# Side-chain changes in a minibinder against a streptococcal LytTR-type protein

Target, an HTH LytTR-type domain-containing protein from Streptococcus: MQLDIKTVVKKIAFDILILQKERVSVKLKLEKIKNGDEEVIIRYKKMNSTIEEIVNLTSRQKEKLLAKGEKGNTFLWLDDILYCERVDGLVFAYTKNKVYQIFHSLRDLEASYYRLGYVRCSKSMIVNIYKIHYFNSEPYGRIRATMENKEEIIISRKYANRIRTILQERGQDEE

Starting design, a minibinder of 65 residues: MTERERPFREAIAAAFRRFLRAEADFEREQARSGDPASPEERERFYRGQIAEFRQGVREARERYR

The two are predicted to dock like this:
């Protein structure tokens, strides 16, 4: 799912109001375009947590990975991936309706995209926690997660406590 | 890659190629069809193909582990 421009603009405007409340002189500039790529430009003197939040919001929805699919090489939106599985050095990304081969390791995916919800759930799997609909306890300290496409995956005991905490906190958020 | 790992990886790659071919064949037939599948029927087909691929991975793990 990709945020539309109106939603992004509203959230950025709110963050700018916070900066102005803190006596930071910041101007909001909006420009409507007919064609070309939409963009957000942030001019700043010193990085702070509010600017970092705006950067995260605008970049989270535009990340793509090189992938191999039915029509050959293509780019796959990170927000379309439900989970990835490593099988003997090959990594497969599962979307709602398709499987792609990708070329990132699970370690790289977690390191680069943890903030996008990518969390290791076993030695061989990484899941996008924003794509989990339900979760239930399983024997031996595991979690059964039901994904948006109704597939089920098992979160192993080693990873379950951290993920349970994350899911309980985020399970109160609307998705 | 060891001898054991080579057959396993080849089985996985073969399962993935079968998956891709099945999708390509389905879409080709849909483009020609005078009675194309509904959105629900298409979703069921794709979900079934994902399940087949995962089953192929499980079978390869059991055979070549």
């Amino acid at each position: 799912m990709q945020l539309d421009i109106k939603t992004v603009v509203k959230k950025i405007a709110f963050d700018i109001l916070i900066l102005q409340k803190e006596r930071v002189s910041v101007k909001l500039k909006l420009e409507k375009i007919k064609n070309g790529d939409e963009e957000v430009i942030i001019r700043y003197k010193k990085m702070n947590s509010t600017i970092e939040e705006i950067v995260n919001l605008t970049s989270r929805q535009k990340e793509k990975l090189l992938a191999k699919g039915e029509k050959g090489n293509t780019f796959l939106w990170l927000d379309d991936i439900l989970y990835c599985e490593r099988v003997d050095g090959l990594v497969f990304a599962y979307t709602k309706n398709k499987v792609y081969q990708i070329f990132h390791s699970l370690r790289d995916l977690e390191a680069s995209y943890y903030r996008l919800g990518y969390v290791r759930c076993s030695k061989s799997m990484i899941v996008n926690i924003y794509k989990i609909h339900y979760f239930n306890s399983e024997p031996y300290g595991r979690i059964r997660a039901t994904m948006e496409n109704k597939e089920e995956i098992i979160i192993s005991r080693k990873y379950a406590n951290r993920i349970r905490t994350i899911l309980q906190e985020r399970g109160q958020d609307e998705e | 890659m060891t001898e054991r790992e080579r057959p396993f990886r080849e089985a996985i790659a073969a399962a993935f190629r079968r998956f891709l071919r099945a999708e390509a064949d389905f879409e080709r037939e849909q483009a020609r069809s005078g009675d194309p599948a509904s959105p629900e029927e298409r979703e069921r087909f794709y979900r079934g193909q994902i399940a087949e691929f995962r089953q192929g991975v499980r079978e390869a793990r059991e055979r070549y582990r």

The site was a surface of target strands, including V87, L90, F92, Y94 and V99, bordered by loops carrying E70, D88, N97 and K98. The binder covered it with two helices, presenting F8, I12, F16 and F19 from the first and I50, F53 and V57 from the second.

Every structure and binding effect described here was computed rather than measured. Each trial changed the best design so far, called the reference, and was ranked against it.

## Trial 1: L20T and F53G

Binder L20 lay against the target's G69 and E70, and binder F53 against F92, Y94 and V99. Computationally, the binder carrying L20T and F53G bound unfavorably compared with the reference. It could not be placed reliably. Glycine removes the ring and tends to destabilize helices, but its effect was not separated from that of the threonine.

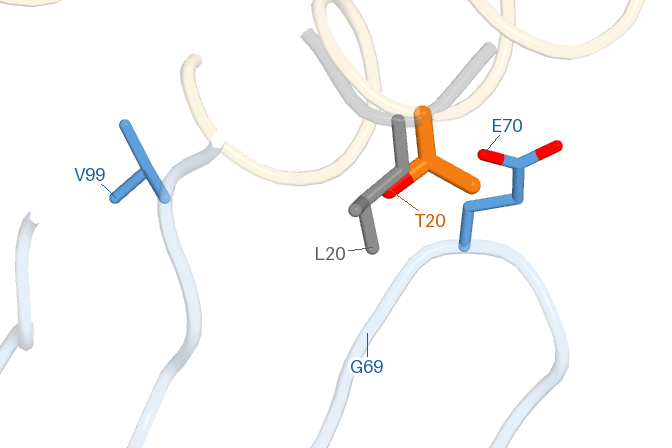
L20T overlaid on the earlier design's pose, with the old side chain gray, the new one orange and target G69, E70 and V99 blue. Each close-up shows one of several predicted models, with close polar atoms joined by dashes; the description keeps to bonds found in a majority of the models.

## Trial 2: R9H and R54V

Binder R9 touched target L90 and held D88 through a salt bridge and a hydrogen bond to its backbone. Binder R54 hydrogen-bonded to Y83 and leaned on Y94. Modelled with the target, the R9H and R54V variant was seemingly a weaker binder. Its position was uncertain, and the loss of either long, charged side chain could have been responsible.

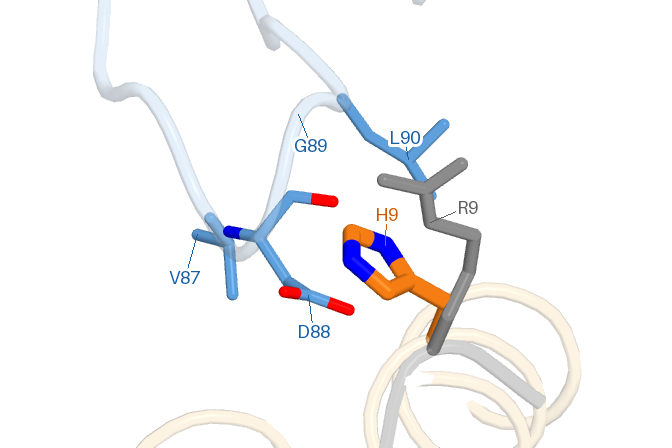
R9H overlaid on the earlier design's pose, beside target V87, D88, G89 and L90.

## Trial 3: R9Y

R9Y alone replaced the partner of target D88 with an aromatic residue. It was predicted to reduce affinity, and no dependable pose emerged. Tyrosine can donate a hydrogen bond, but presumably could not replace the charge pairing.

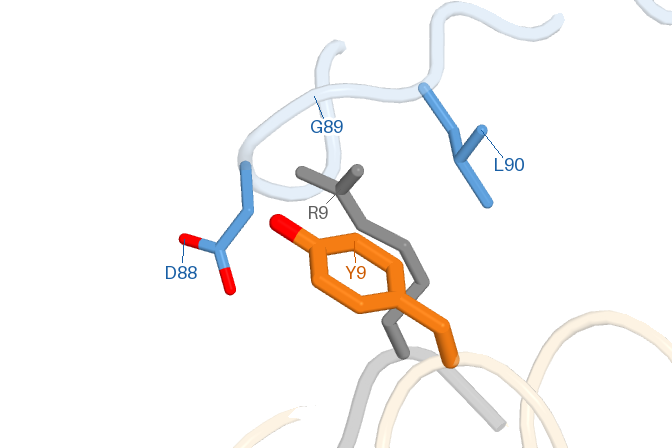
R9Y near target D88, G89 and L90.

## Trial 4: R9M

R9M put a flexible, neutral chain where arginine had met target D88 and L90. Computationally, this binder compared unfavorably with the reference and had no well-defined placement. Nonpolar length alone was apparently insufficient, and the starting design remained the reference.

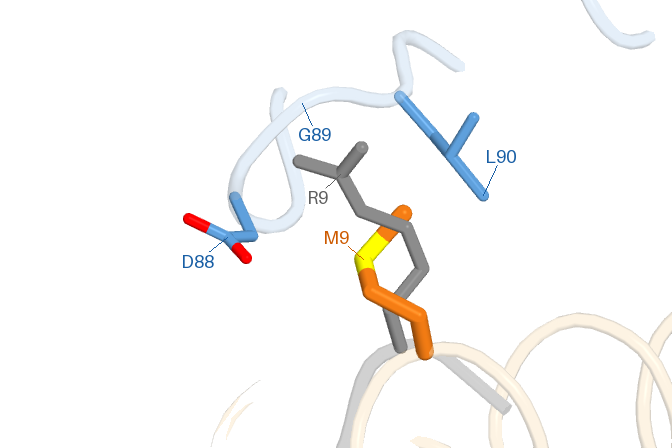
R9M near target D88, G89 and L90.

## Trial 5: E5F and L20K

E5F removed a binder loop acid near the similarly charged target D88, while L20K placed a lysine where leucine had met G69 and E70. The modelled variant seemed no different as a binder and was not kept. F5 found no lasting contact, and K20 only grazed target V99 and Y100. Binder E23 settled against K98 and was no longer close to E70. Easing these repulsions apparently brought no net benefit.

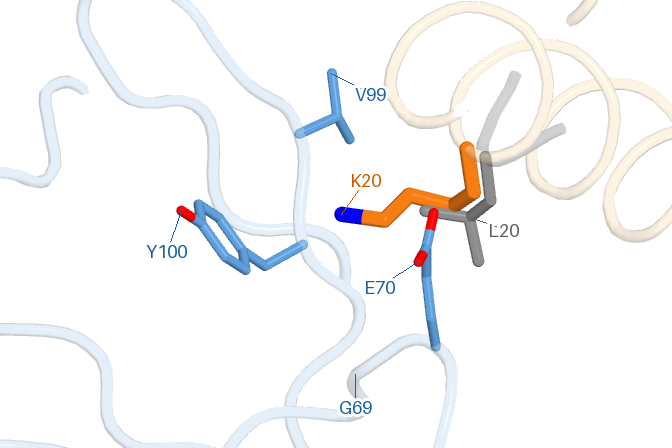
L20K with target G69, E70, V99 and Y100.

## Trial 6: Y46Q

Y46, on the binder's second helix, rested against target N97. Y46Q was predicted to enhance affinity, and the variant became the reference. Q46 still touched N97, while binder R9 lost some packing against D88. A smaller amide may suit this polar loop, though the contacts did not explain the gain.

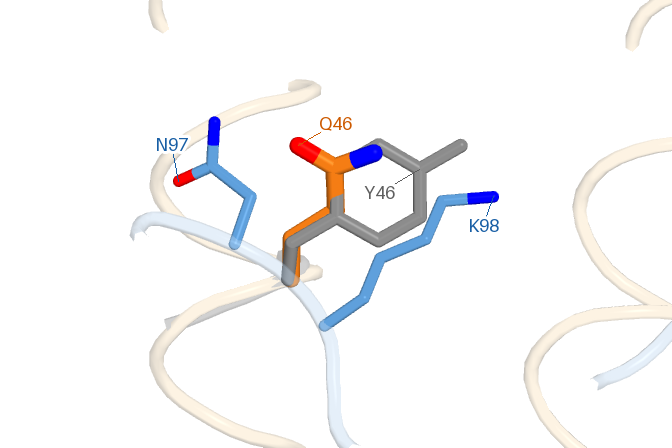
Y46Q beside target N97 and K98.

## Trial 7: R54Y and R61K

In the reference, binder R54 lay along target Y94 and binder R61 formed a salt bridge with E85. Computationally, the binder carrying R54Y and R61K bound far less favorably. No trustworthy pose was obtained. A rigid ring may fit poorly where a flexible cation had been, but neither change was tested alone.

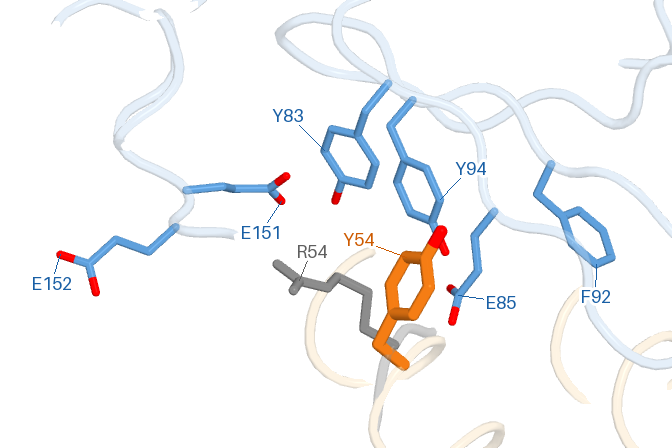
R54Y overlaid on the earlier design's pose, among target Y83, E85, F92, Y94, E151 and E152.

## Trial 8: E23G and F53Y

Binder E23 sat near the like charge of target E70, and binder F53 covered F92, Y94 and V99. With E23G and F53Y, the modelled variant appeared to be a much weaker binder, and its placement was unresolved. Glycine may have loosened the first helix, or the added hydroxyl may have been costly to bury.

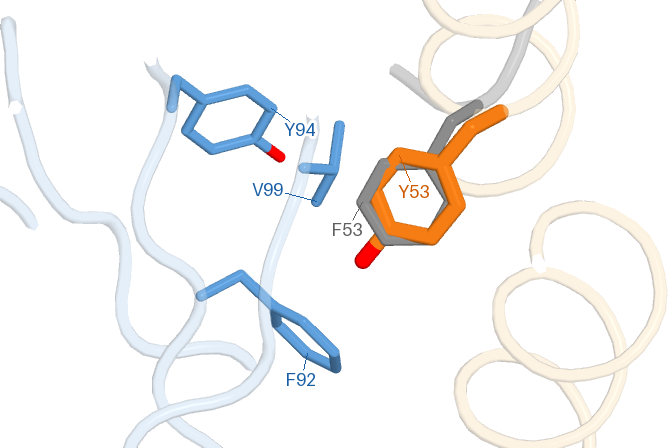
F53Y with target F92, Y94 and V99.

## Trial 9: F19Y

F19Y added a hydroxyl to a first-helix ring that touched target K98 and V99. The change was predicted to enhance affinity greatly and was carried forward. Y19 stayed against V99 and formed a hydrogen bond to its backbone. The likely advantage was a directional bond from a ring already seated on the strand.

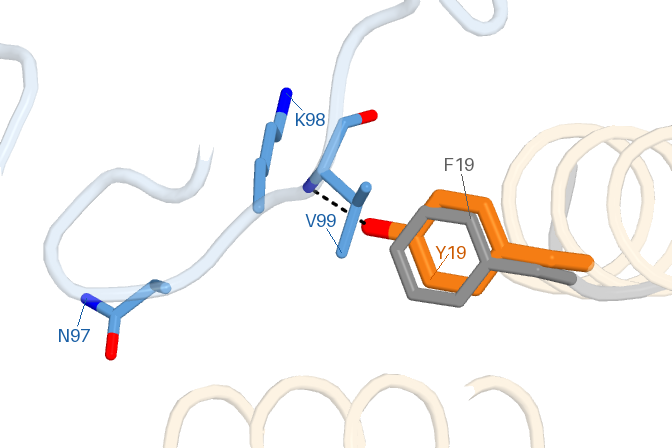
F19Y beside target N97, K98 and V99.

## Trial 10: R47Q

R47, on the binder's second helix, made only glancing contact with target K96, N97 and N149. Computationally, the binder carrying R47Q bound comparably to the reference, which was retained. Q47 hydrogen-bonded to N97 and to the backbone of K96. Such bonds at a polar rim may merely replace bonds to water.

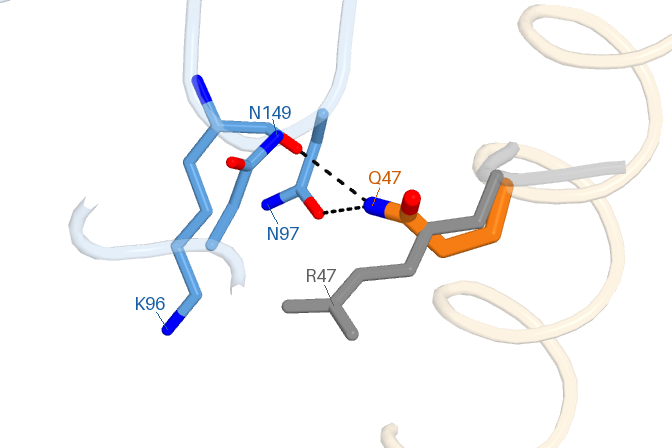
R47Q with target K96, N97 and N149.

## Trial 11: F8L and F16Y

Binder F8 touched target V87 and D88, while binder F16 lay across F92, V99, Y100 and Q101. In the model, the F8L and F16Y variant seemed to bind no differently, and it was set aside.

L8 kept only the D88 contact. Y16 preserved the ring's packing and added hydrogen bonds to the backbones of target K68, V99 and Q101. Binder R54 and R61 also bonded to the backbones of E152 and R86, respectively. The cost of stripping water from polar groups may have offset these additions.

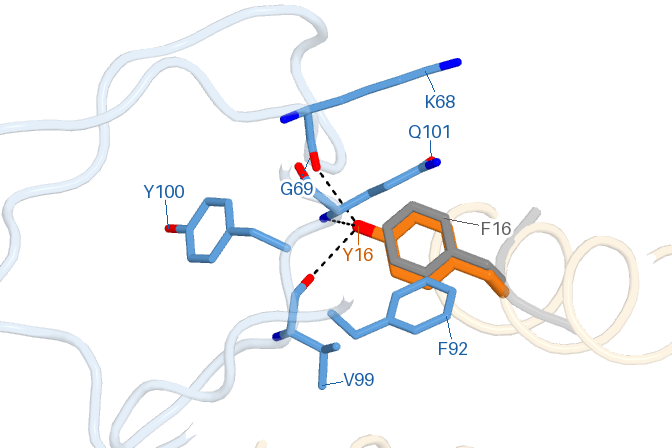
F16Y among target K68, G69, F92, V99, Y100 and Q101.

## Trial 12: F8K

F8K exchanged the ring over target V87 and D88 for a cation. It was predicted to preserve affinity, and the reference stood. K8 touched D88 without forming a salt bridge, and binder R47 gained a hydrogen bond to the backbone of N149. The ring's contact with V87 appeared dispensable.

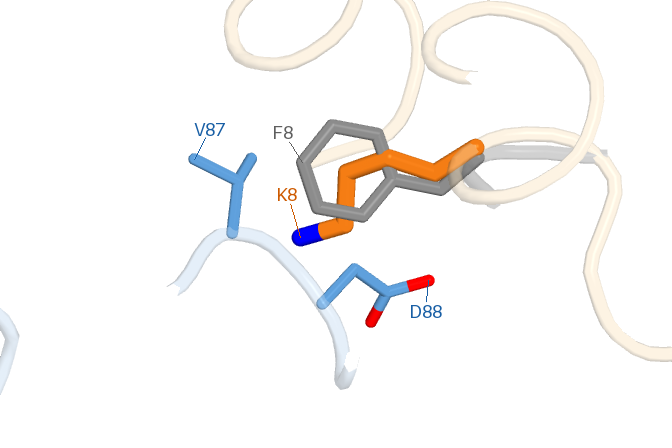
F8K beside target V87 and D88.

## Trial 13: F8A

F8A cut the same neighbor of target V87 and D88 back to a methyl group. Computed binding was comparable to that of the reference, which kept F8. A8 scarcely reached D88, which binder I12 now also touched. With leucine, lysine and alanine all tolerated, position 8 probably contributed little.

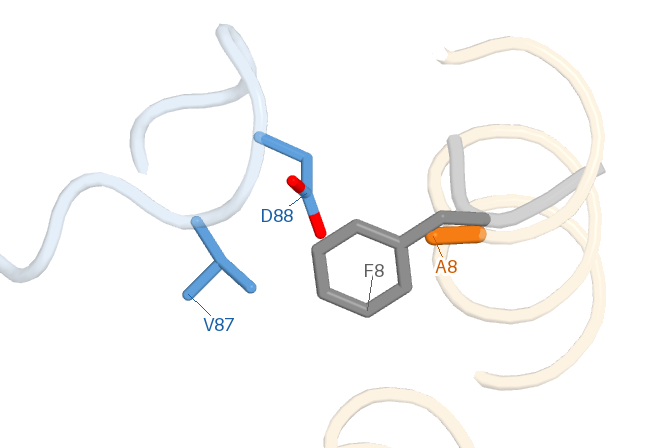
F8A beside target V87 and D88.

## Trial 14: E23M and R54K

Binder E23 lay against target E70. Binder R54 hydrogen-bonded to Y83, touched Y94 and formed a salt bridge with E151. Modelled in the complex, the E23M and R54K variant was seemingly a stronger binder, and it became the reference.

M23 contacted both E70 and K98, while K54 reproduced the arginine's interactions. Replacing an acid beside another acid with a neutral chain was a plausible benefit, although the gain could be assigned only to the pair.

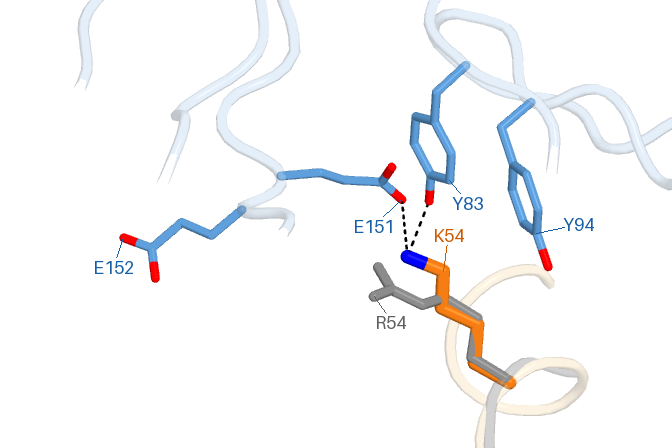
R54K with target Y83, Y94, E151 and E152.

## Trial 15: I50F

I50, on the binder's second helix, nestled among target Y94, N97, K98 and V99. I50F was predicted to leave affinity about the same and was not adopted. F50 kept those neighbors and reached E151. Elsewhere, binder R9 gained a backbone hydrogen bond with D88, F16 a contact with K68, and K54 a salt bridge with E85. There seemed to be room for a ring, but little reward for it.

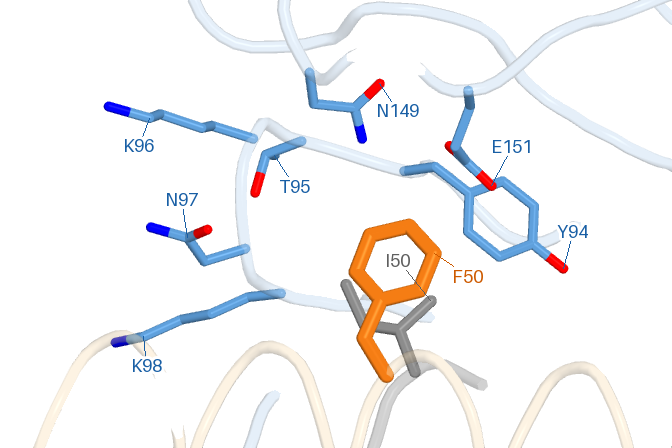
I50F among target Y94, T95, K96, N97, K98, N149 and E151.

## Trial 16: I12E

I12, on the binder's first helix, fitted against target V87, L90 and F92. Computationally, the binder carrying I12E bound far less favorably than the reference. Of those partners E12 retained only V87, and its charge lay close to D88. Binder F8 lost contact with V87, and R9 lost its salt bridge. The acid probably disrupted both the hydrophobic patch and the adjoining charge pair.

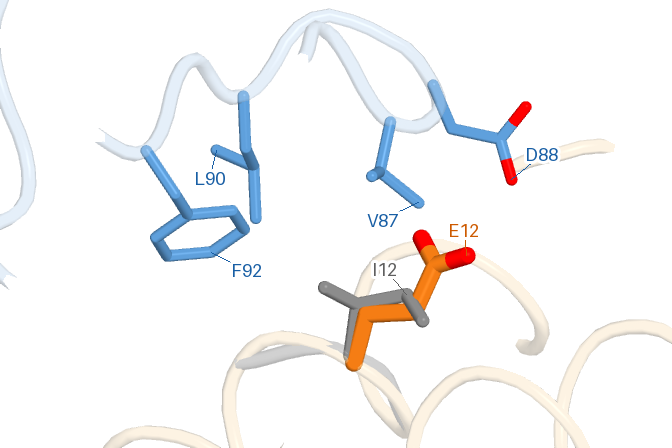
I12E with target V87, D88, L90 and F92.

## Trial 17: R9K and F16L

Binder R9 engaged target D88 and L90, and binder F16 spanned F92, V99, Y100 and Q101. The modelled R9K and F16L variant appeared to be a much weaker binder. K9 touched only L90, and L16 lost V99 and Y100. Positive charge alone apparently did not secure D88, and leucine covered less of the strand, but their shares of the loss were not separated.

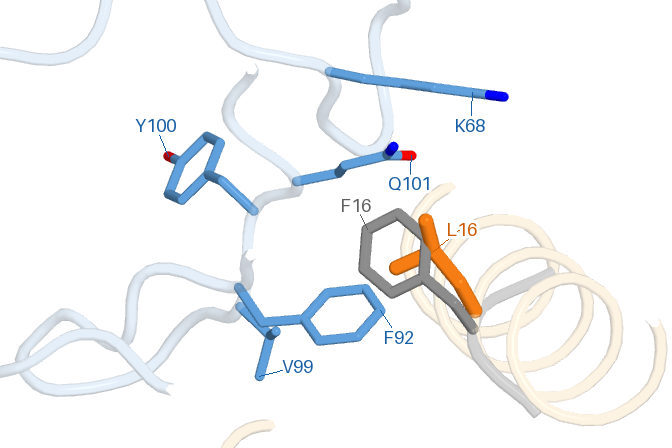
F16L among target K68, F92, V99, Y100 and Q101.

## Trial 18: A24K and R61H

Binder A24 just reached target E70, and binder R61 paired with E85. Together, A24K and R61H were predicted to preserve affinity, so the reference was unchanged. K24 still only brushed E70, while H61 gave up the salt bridge and lightly touched V87. Both positions seemed peripheral, unless their effects cancelled.

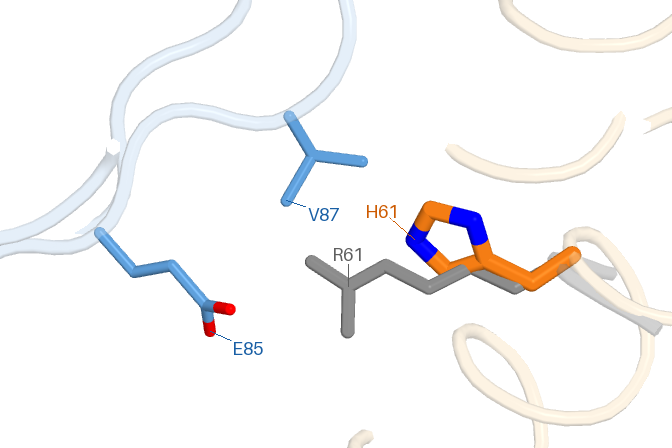
R61H near target E85 and V87.

## The final design and what the predictions favored

The best design came from trial 14 and carried F19Y, E23M, Y46Q and R54K. Its predicted binding ranked far above that of the starting design, and its interface was modelled with confidence.

Final sequence: MTERERPFREAIAAAFRRYLRAMADFEREQARSGDPASPEERERFQRGQIAEFKQGVREARERYR

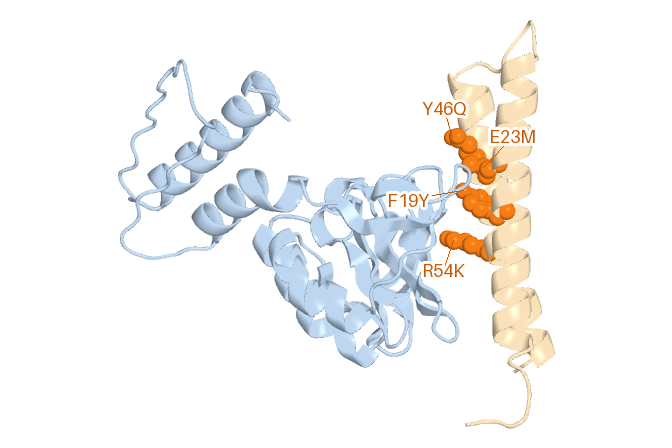
The whole final complex, with the target pale blue, the binder pale orange and the side chains that differ from the start as orange spheres.

The predictions favored a hydrophobic center over the target's strands, with isoleucine at binder position 12, aromatic rings at 16 and 53, and isoleucine or phenylalanine at 50. The evidence for 16 and 53 came only from paired changes. Beside this center they favored arginine at 9, engaging target D88, and tyrosine at 19, bonding to the backbone of target V99.

Toward the edges, they favored glutamine at binder position 46 and the combination of methionine at 23 with lysine at 54, a flexible cation reaching target Y83 and E151. Binder position 8 was permissive, and 5, 24, 47 and 61 each tolerated a substitution. Extra hydrogen bonds or contacts often left predicted affinity unchanged.

The predictions argued most directly against an acid at binder position 12 and against replacing R9. They also disfavored the paired changes that included glycine or tyrosine at 53, valine or tyrosine at 54, or leucine at 16.